Fitting a nanobody to a uracil-DNA glycosylase-like protein

How does a binder grip a surface where acidic and basic side chains lie among hydrophobic ones? It has to cover the greasy patches while compensating any charged group that it takes out of water. A nanobody (VHH) faces that problem here, on a uracil-DNA glycosylase-like domain-containing protein from Bacteroidota.

Target sequence: MRKIAFDPIVNKDCKVLILGTMPSEESLRKQERYGHKSNQFWRIIFTLFGEELPDSYKEKSDFLIKKNIAIWDVLESCEGKGSLDSSIKNEKPNNFKKFFKEYPQIEHIFFTSKKAEEFYKKYVGFDTKKKFITLPSPSSANARMTLDQKIEQWKILAEIVNSY

Starting nanobody: QVQLVESGGGLVQPGGSLRLSCAASGFPFGLFTMYWVRQPPGKGLEWVSGITGTGGYQIYADSVEGRFTIIRDNDKKMVYLQMTSLKTEDTAVYYCAKGNSGGDVGSYDYEGQGTQVTVSS

The predicted pose of the binder on its target:
Amino acid sequence: MRKIAFDPIVNKDCKVLILGTMPSEESLRKQERYGHKSNQFWRIIFTLFGEELPDSYKEKSDFLIKKNIAIWDVLESCEGKGSLDSSIKNEKPNNFKKFFKEYPQIEHIFFTSKKAEEFYKKYVGFDTKKKFITLPSPSSANARMTLDQKIEQWKILAEIVNSY
Amino acid sequence: QVQLVESGGGLVQPGGSLRLSCAASGFPFGLFTMYWVRQPPGKGLEWVSGITGTGGYQIYADSVEGRFTIIRDNDKKMVYLQMTSLKTEDTAVYYCAKGNSGGDVGSYDYEGQGTQVTVSS
Repeated sequence: MRKIAFDPIVNKDCKVLILGTMPSEESLRKQERYGHKSNQFWRIIFTLFGEELPDSYKEKSDFLIKKNIAIWDVLESCEGKGSLDSSIKNEKPNNFKKFFKEYPQIEHIFFTSKKAEEFYKKYVGFDTKKKFITLPSPSSANARMTLDQKIEQWKILAEIVNSY
Repeated sequence: QVQLVESGGGLVQPGGSLRLSCAASGFPFGLFTMYWVRQPPGKGLEWVSGITGTGGYQIYADSVEGRFTIIRDNDKKMVYLQMTSLKTEDTAVYYCAKGNSGGDVGSYDYEGQGTQVTVSS
């Protein structure tokens, strides 16, 4: 079955972009980015900025915009099952040339998985003057790292956002 | 400001064809999923078709698959719905809709007046 990724959350004030590979089936069913109950993305984000995690997805997503953080995915659509990046087939990337033409102020891109980085390199390439950083995955598949260890490695995101 | 202006509706006989157009402005058109939705007489809105930002993938409601084709032109900021083999059940006001930020397929906003399609003898 073919999956279609979410549209971007972004505006002209955004300074950085967070990219996943593709929403999981659970995230798509809930209509919420990083909506799988074992995914620690939102906990990490709110901890980085010293805020309590709110209950609603709207408040979570509004917080990213408040912090000038855009969010999207590398793939526009693909075939695959569940949340496993290894099952992805017939993938089609989003149009990043047009995205960065519209939002040229975004200079730092953060991948939330190695697979997101790999697909971006494959279909888009690192031939721009932007900076790319791959962060440890916030999903339960990265069970070898504690939440605190993930937060430590994600601090570079907050440091860059706050340097603006 | 997002603006979506539908056109191309009209009266056709069963089995006939129409092409609906939607002119879009006020947002980065090629980055967003676009949809057609419709409101049959006395009923709520029903989703008809969607097309991804690049135009690389299209999806259709079961009731129209094989008869309707959604097309986008990102240079002209246009979405089209090519309708063929029209049935009386296709009678509705048709709206063009923009995918909302961060939503999935089927999460959309509509802003226009719509265009009336009437299929009758």

All structures and binding outcomes here are computational estimates, and none has been measured. Numbering is sequential along each chain, with no antibody scheme. Residues belong to the nanobody unless marked as the target's. Each round is compared with the baseline, the best design so far.

1. Q: Thr52 rests against target Ile4 and Glu76 and hydrogen-bonds to the latter, while Val105 grazes that isoleucine. Does the T52S+V105D variant bind more tightly than the baseline?
A: No; predicted binding is far weaker, and the baseline stays. The variant has no reliable binding position. Putting a carboxylate beside a hydrophobic residue may be costly, but this round cannot separate the mutations.

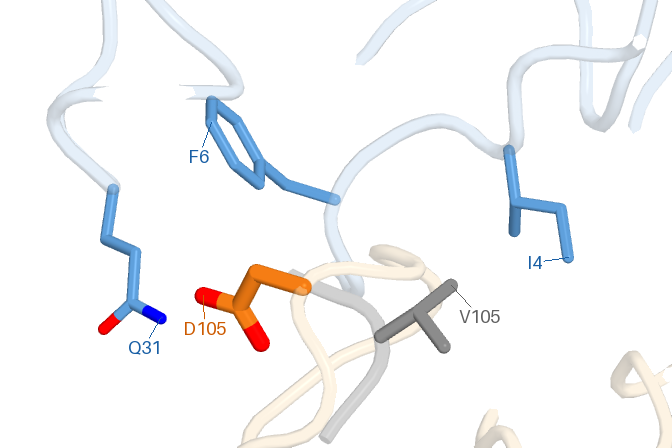
V105D overlaid on the baseline pose near target Ile4, Phe6 and Gln31, with the old side chain gray, the new one orange and target residues blue. The close-ups each come from a single predicted structure, whose polar contacts are dashed; the description keeps to bonds found in a majority of the models.

2. Q: Thr54 holds target Glu76 through backbone and side-chain hydrogen bonds, and Gly102 brushes target Phe6, Asp7, Ile9 and Arg33. If the baseline acquires T54N+G102Y, which way does binding move?
A: Sharply downward, by prediction, so both are dropped. No convincing complex forms in the model. Asparagine may disturb the hold on the glutamate, or tyrosine may not fit where glycine sits.

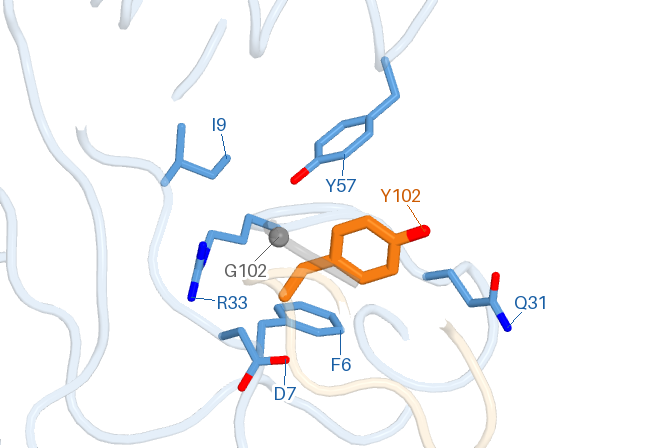
G102Y overlaid on the baseline pose near target Phe6, Asp7, Ile9 and Arg33.

3. Q: Asn100 makes only glancing contact with target Asp7. Does N100R favour binding or disfavour it?
A: It is predicted to favour it, and joins the baseline. Arg100 hardly engages that aspartate either, so no salt bridge explains the gain. Elsewhere, Pro28 now meets target Tyr103, Leu31 meets target Trp72, and Ser101 hydrogen-bonds to the backbone of target Pro8. The benefit may be indirect, through how the loops settle.

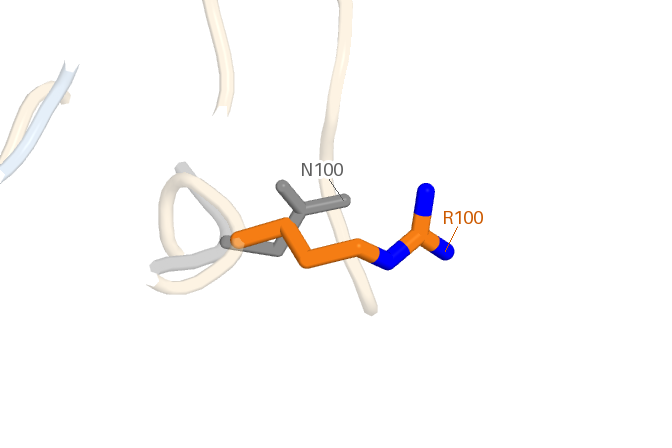
N100R, with no target residue close enough to draw.

4. Q: Tyr57 lies against target Arg2 and Ile4. Is Y57T worth synthesizing if my goal is tighter binding?
A: Yes, likely worth it: computed binding improves, and Y57T is kept. Thr57 still touches target Ile4 and adds a hydrogen bond to target Ser77, though Thr54 loses contact with target Lys92. Threonine seems to suit this mixed patch by offering a methyl and a hydroxyl in little space.

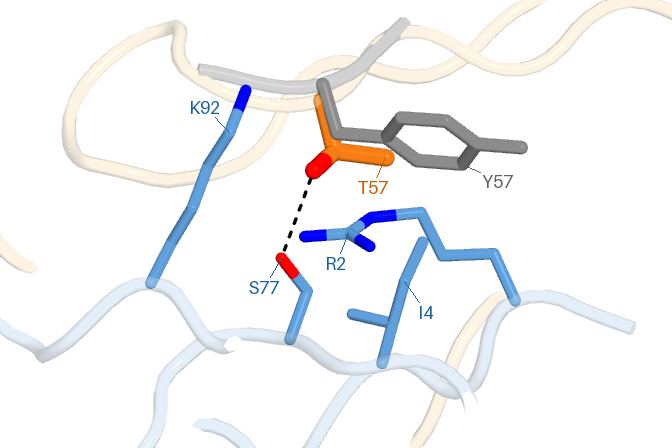
Y57T with target Arg2, Ile4, Ser77 and Lys92.

5. Q: Thr54 hydrogen-bonds to target Glu76, while Ser101, in this baseline, only skims target Pro8 and Ile9. Does T54K+S101V bind more tightly?
A: No; modelled binding is much weaker, and neither is kept. There is no dependable structure to inspect. Lysine complements the glutamate's charge but probably cannot reproduce threonine's short-range hydrogen bond, and valine may contribute to the loss.

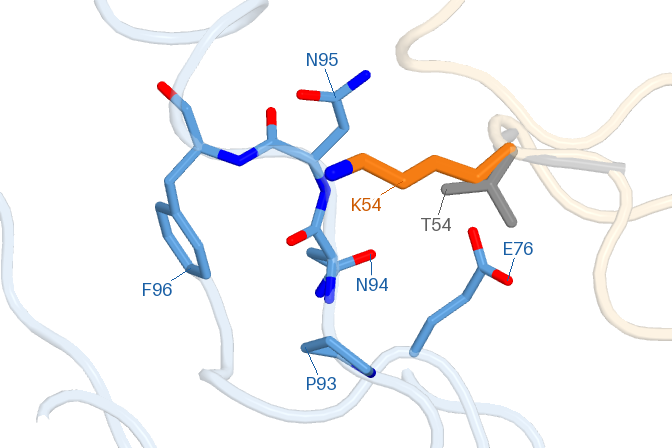
T54K overlaid on the baseline pose near target Glu76, Pro93, Asn94 and Asn95.

6. Q: Thr57 touches target Ile4 and hydrogen-bonds to target Ser77. Where would binding move with T57R?
A: Far downward, the prediction says, so threonine stays. The model finds no clear placement for the variant. A long cation plausibly crowds this spot and is repelled by target Arg2 and Lys92.

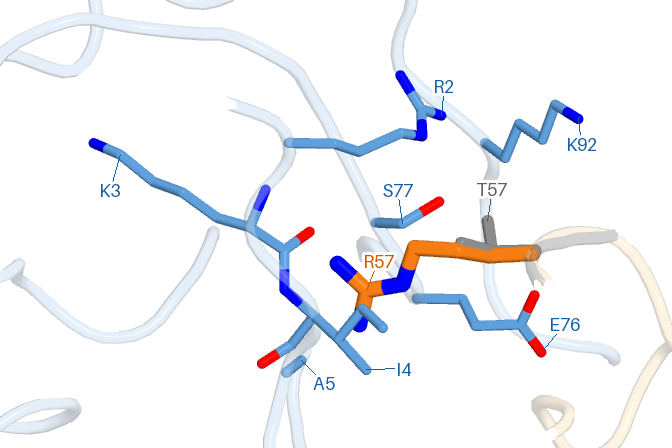
T57R overlaid on the baseline pose near target Arg2, Ile4, Ser77 and Lys92.

7. Q: The Gly56 backbone hydrogen-bonds to target Lys92, while Asp104 contacts target Phe6 and hydrogen-bonds to target Gln31. Does G56S+D104T favour binding or disfavour it?
A: The pair favours predicted binding and is carried forward. Ser56 hydrogen-bonds to target Glu76 and leans on target Lys92, while Thr104 keeps the aspartate's contacts. The added hydroxyl at 56 or the loss of charge at 104 could be responsible.

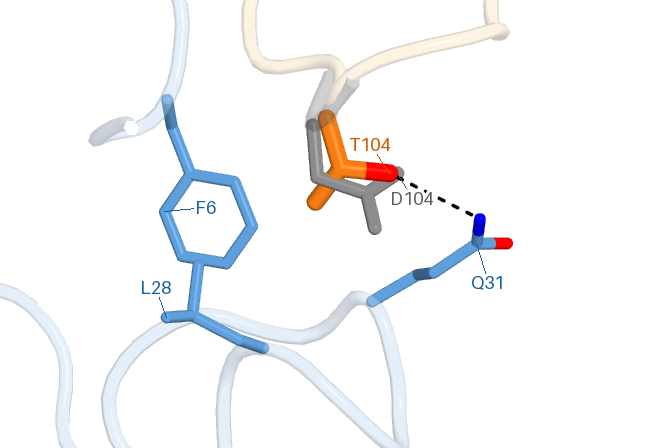
D104T with target Phe6, Leu28 and Gln31.

8. Q: Ser101 hydrogen-bonds to the backbone of target Pro8. Is S101P worth making for tighter binding?
A: Probably not; predicted binding looks unchanged, and serine stays. Pro101 sits loosely by target Asp7, Pro8 and Ile9. The lost hydrogen bond may be worth little, or proline's rigidity may compensate for it.

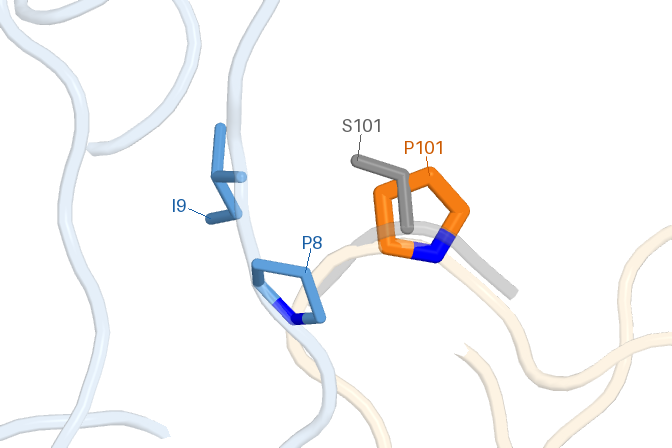
S101P with target Pro8 and Ile9.

9. Q: Pro28 nestles against target Glu102 and Tyr103, and Ser101 bonds to the backbone of target Pro8. Does P28L+S101R bind more tightly than the baseline?
A: No; binding is expected to be far weaker, and the pair is discarded. The modelled complex is too uncertain to show why. Losing proline could loosen its loop, or arginine could be too bulky at 101.

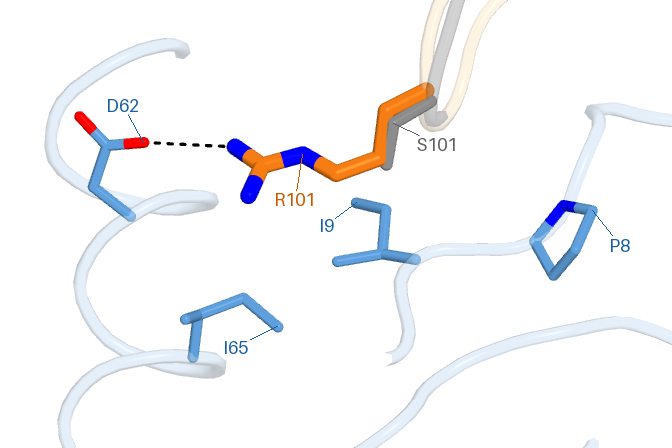
S101R with target Pro8, Ile9, Asp62 and Ile65.

10. Q: Phe32 covers target Asp7 and Pro8. If the baseline acquires F32W, which direction does binding take?
A: Probably neither; the prediction stays flat, and phenylalanine remains. Trp32 covers the same residues, while Ser101 loses its bond to target Pro8. The larger ring apparently finds nothing more to hold.

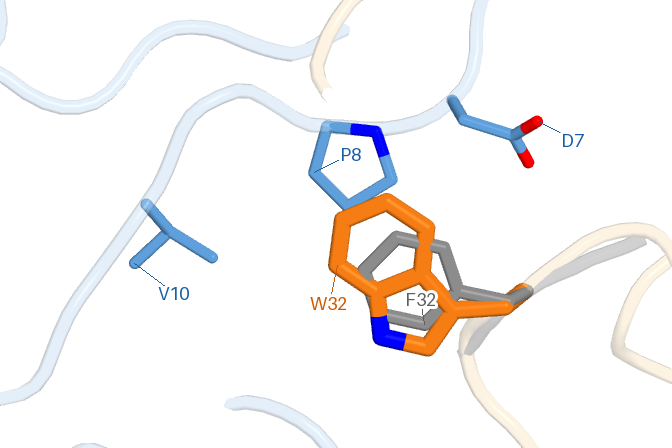
F32W with target Asp7, Pro8 and Val10.

11. Q: Ser56 bonds to target Glu76 and touches target Lys92, while Gly102 forms backbone-to-backbone hydrogen bonds with target Asp7 and Pro8. Does S56K+G102T favour binding or disfavour it?
A: It strongly disfavours modelled binding and is not adopted. No trustworthy pose emerges. Lysine may be repelled by target Lys92, and a branched side chain at 102 may force the backbones apart.

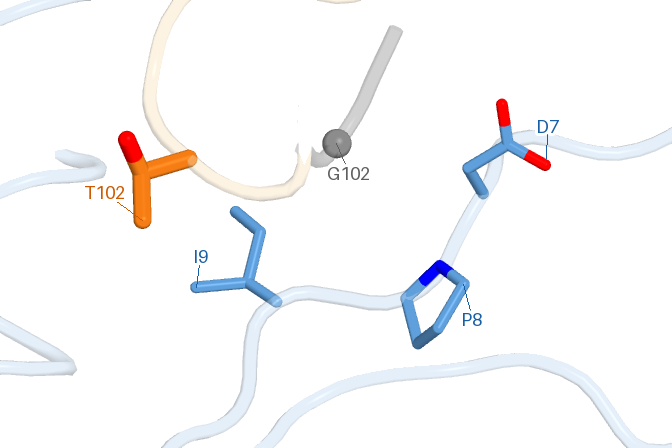
G102T overlaid on the baseline pose near target Asp7, Pro8 and Ile9.

12. Q: Thr52 contacts target Ile4 and hydrogen-bonds to target Glu76. Is T52S alone worth synthesizing for tighter binding?
A: Probably not; computed binding is about the same, so threonine stays. Ser52 preserves the contacts, suggesting that the methyl is dispensable. This points to V105D as the likelier cause of the loss in round 1, although the baseline has since changed.

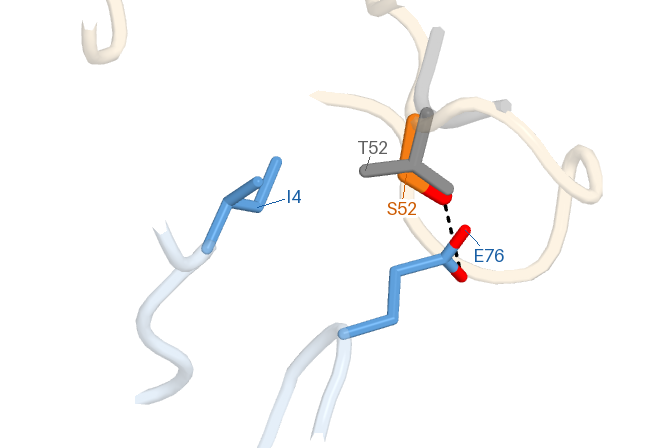
T52S with target Ile4 and Glu76.

13. Q: Gly53 hydrogen-bonds through its backbone to target Glu76. Does the G53N variant bind more tightly?
A: No; predicted binding is weaker, and glycine is retained. Asn53 bonds to target Asn94 instead. A side chain here probably shifts the turn, trading a well-placed bond to a carboxylate for a less useful one.

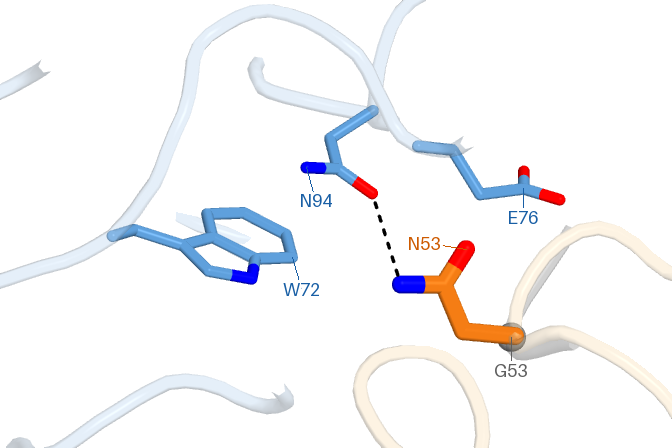
G53N with target Trp72, Glu76 and Asn94.

14. Q: Phe32 lies over target Asp7 and Pro8, and Gly103 bonds backbone to backbone with that aspartate. Which way would F32L+G103P move binding?
A: Downward in the model, so the baseline stands. Leu32 reaches only target Asp7, and Pro103 makes no lasting contact. Gly102 also loses its backbone bonds, and Thr104 leaves target Phe6. Proline lacks an amide hydrogen and restricts the backbone, which could undo the pairing, though leucine may share the blame.

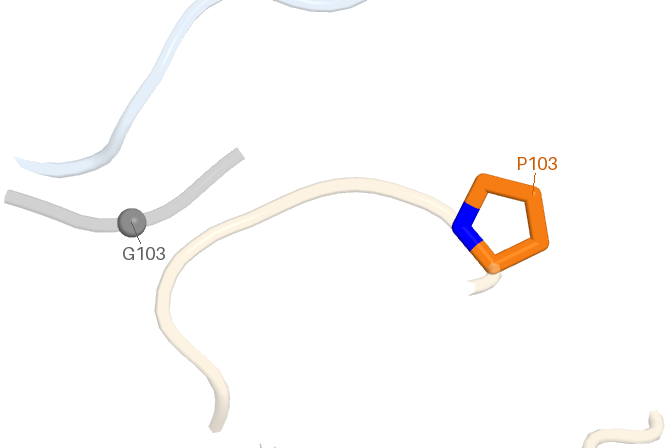
G103P, with the old binder overlaid on the new pose and no target residue close enough to draw.

15. Q: Thr57 now hydrogen-bonds to target Arg2 and Ser77 and presses on target Arg2 and Ile4, while Gly103 pairs with the backbone of target Asp7. Does T57S+G103A favour binding or disfavour it?
A: It is predicted to disfavour it and is set aside. Ser57 keeps the hydrogen bonds but loses the packing, and Ala103 keeps its backbone bond. Thr104 trades packing against target Gln31 for backbone-mediated bonds with target Ile4, Ala5 and Gln31. The missing methyl at 57 or a shifted loop around 103 could explain the decline.

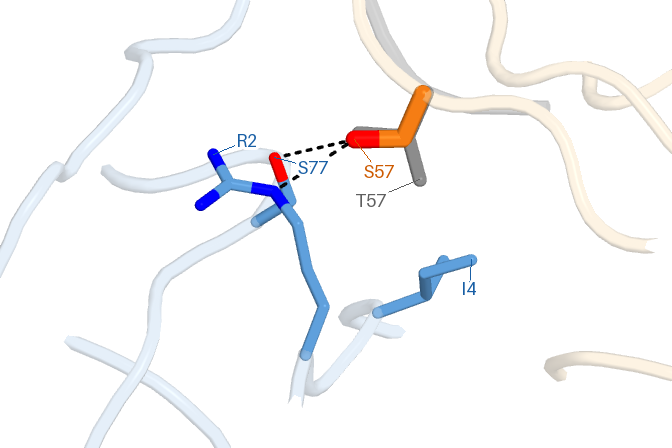
T57S with target Arg2, Ile4 and Ser77.

16. Q: Thr104 touches target Phe6 and hydrogen-bonds to target Gln31, and Val105 rests on target Ile4. Is T104G+V105R worth making for tighter binding?
A: Yes, likely so: predicted binding improves, and both enter the baseline. Gly104 bonds to target Gln31 through its backbone, Arg105 merely brushes target Arg2 and Gln31, and Ser101 loses its bond to target Pro8. These sparser contacts do not explain the gain; glycine might relieve strain in the loop.

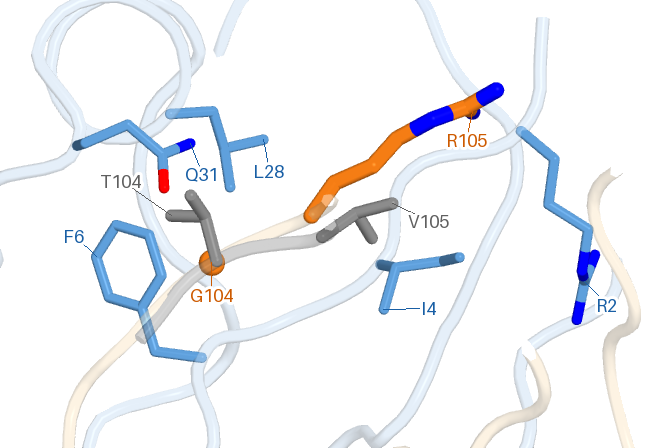
T104G+V105R with target Arg2, Ile4, Phe6, Leu28 and Gln31.

17. Q: Phe32 covers target Asp7 and Pro8, while Ser56 bonds to target Glu76 and touches target Lys92. Does F32Y+S56G bind more tightly?
A: No, predicted binding is essentially unchanged, and the baseline stays. Tyr32 keeps the ring's contacts, Gly56 regains its backbone bond to target Lys92, and Pro28 parts from target Tyr103. Unless the mutations offset each other, the serine hydroxyl seems optional.

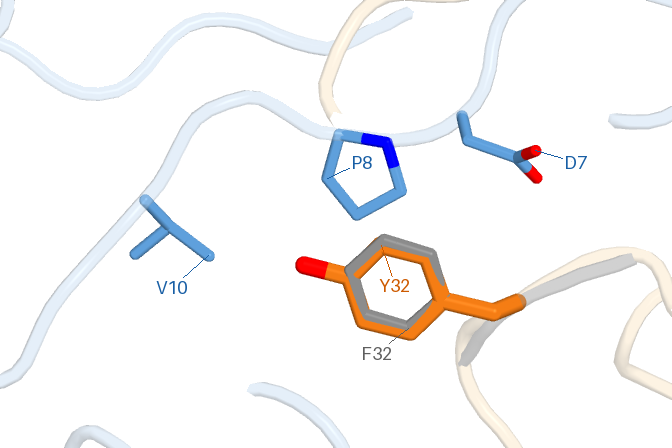
F32Y with target Asp7, Pro8 and Val10.

The best design comes from round 16 and differs from the start by G56S+Y57T+N100R+D104G+V105R. It is predicted to bind far better than the start, with a confidently modelled interface.

Final nanobody: QVQLVESGGGLVQPGGSLRLSCAASGFPFGLFTMYWVRQPPGKGLEWVSGITGTGSTQIYADSVEGRFTIIRDNDKKMVYLQMTSLKTEDTAVYYCAKGRSGGGRGSYDYEGQGTQVTVSS

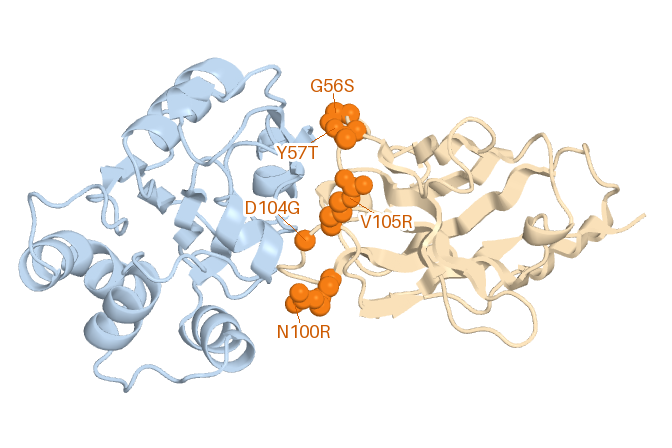
The final complex, with the target pale blue, the nanobody pale orange and side chains that differ from the start as orange spheres.

What does this target want from a binder? The predictions favour small hydrogen-bond donors around target Glu76: threonine or serine at 52, glycine at 53 and threonine at 54, with serine or glycine at 56. Target Asp7 is held by Thr33 and by the backbones of Gly102 and Gly103, and every variant replacing either glycine fares worse, though always alongside another mutation.

Packing surrounds these polar anchors. Pro28 meets target Glu102 and Tyr103, Leu31 meets target Lys98 and Phe99, and Ile59 meets target Ile4. Phenylalanine, tyrosine and tryptophan all appear acceptable at 32, while compact threonine does best at 57. The predictions also favour Arg100 and the Gly104–Arg105 pair, for reasons that direct contacts leave unclear.

They argue most clearly against arginine at 57 and asparagine at 53. Paired mutations add more tentative warnings against aspartate at 105, longer side chains at 54 and 56, and anything that obstructs the backbone pairing at 102 and 103.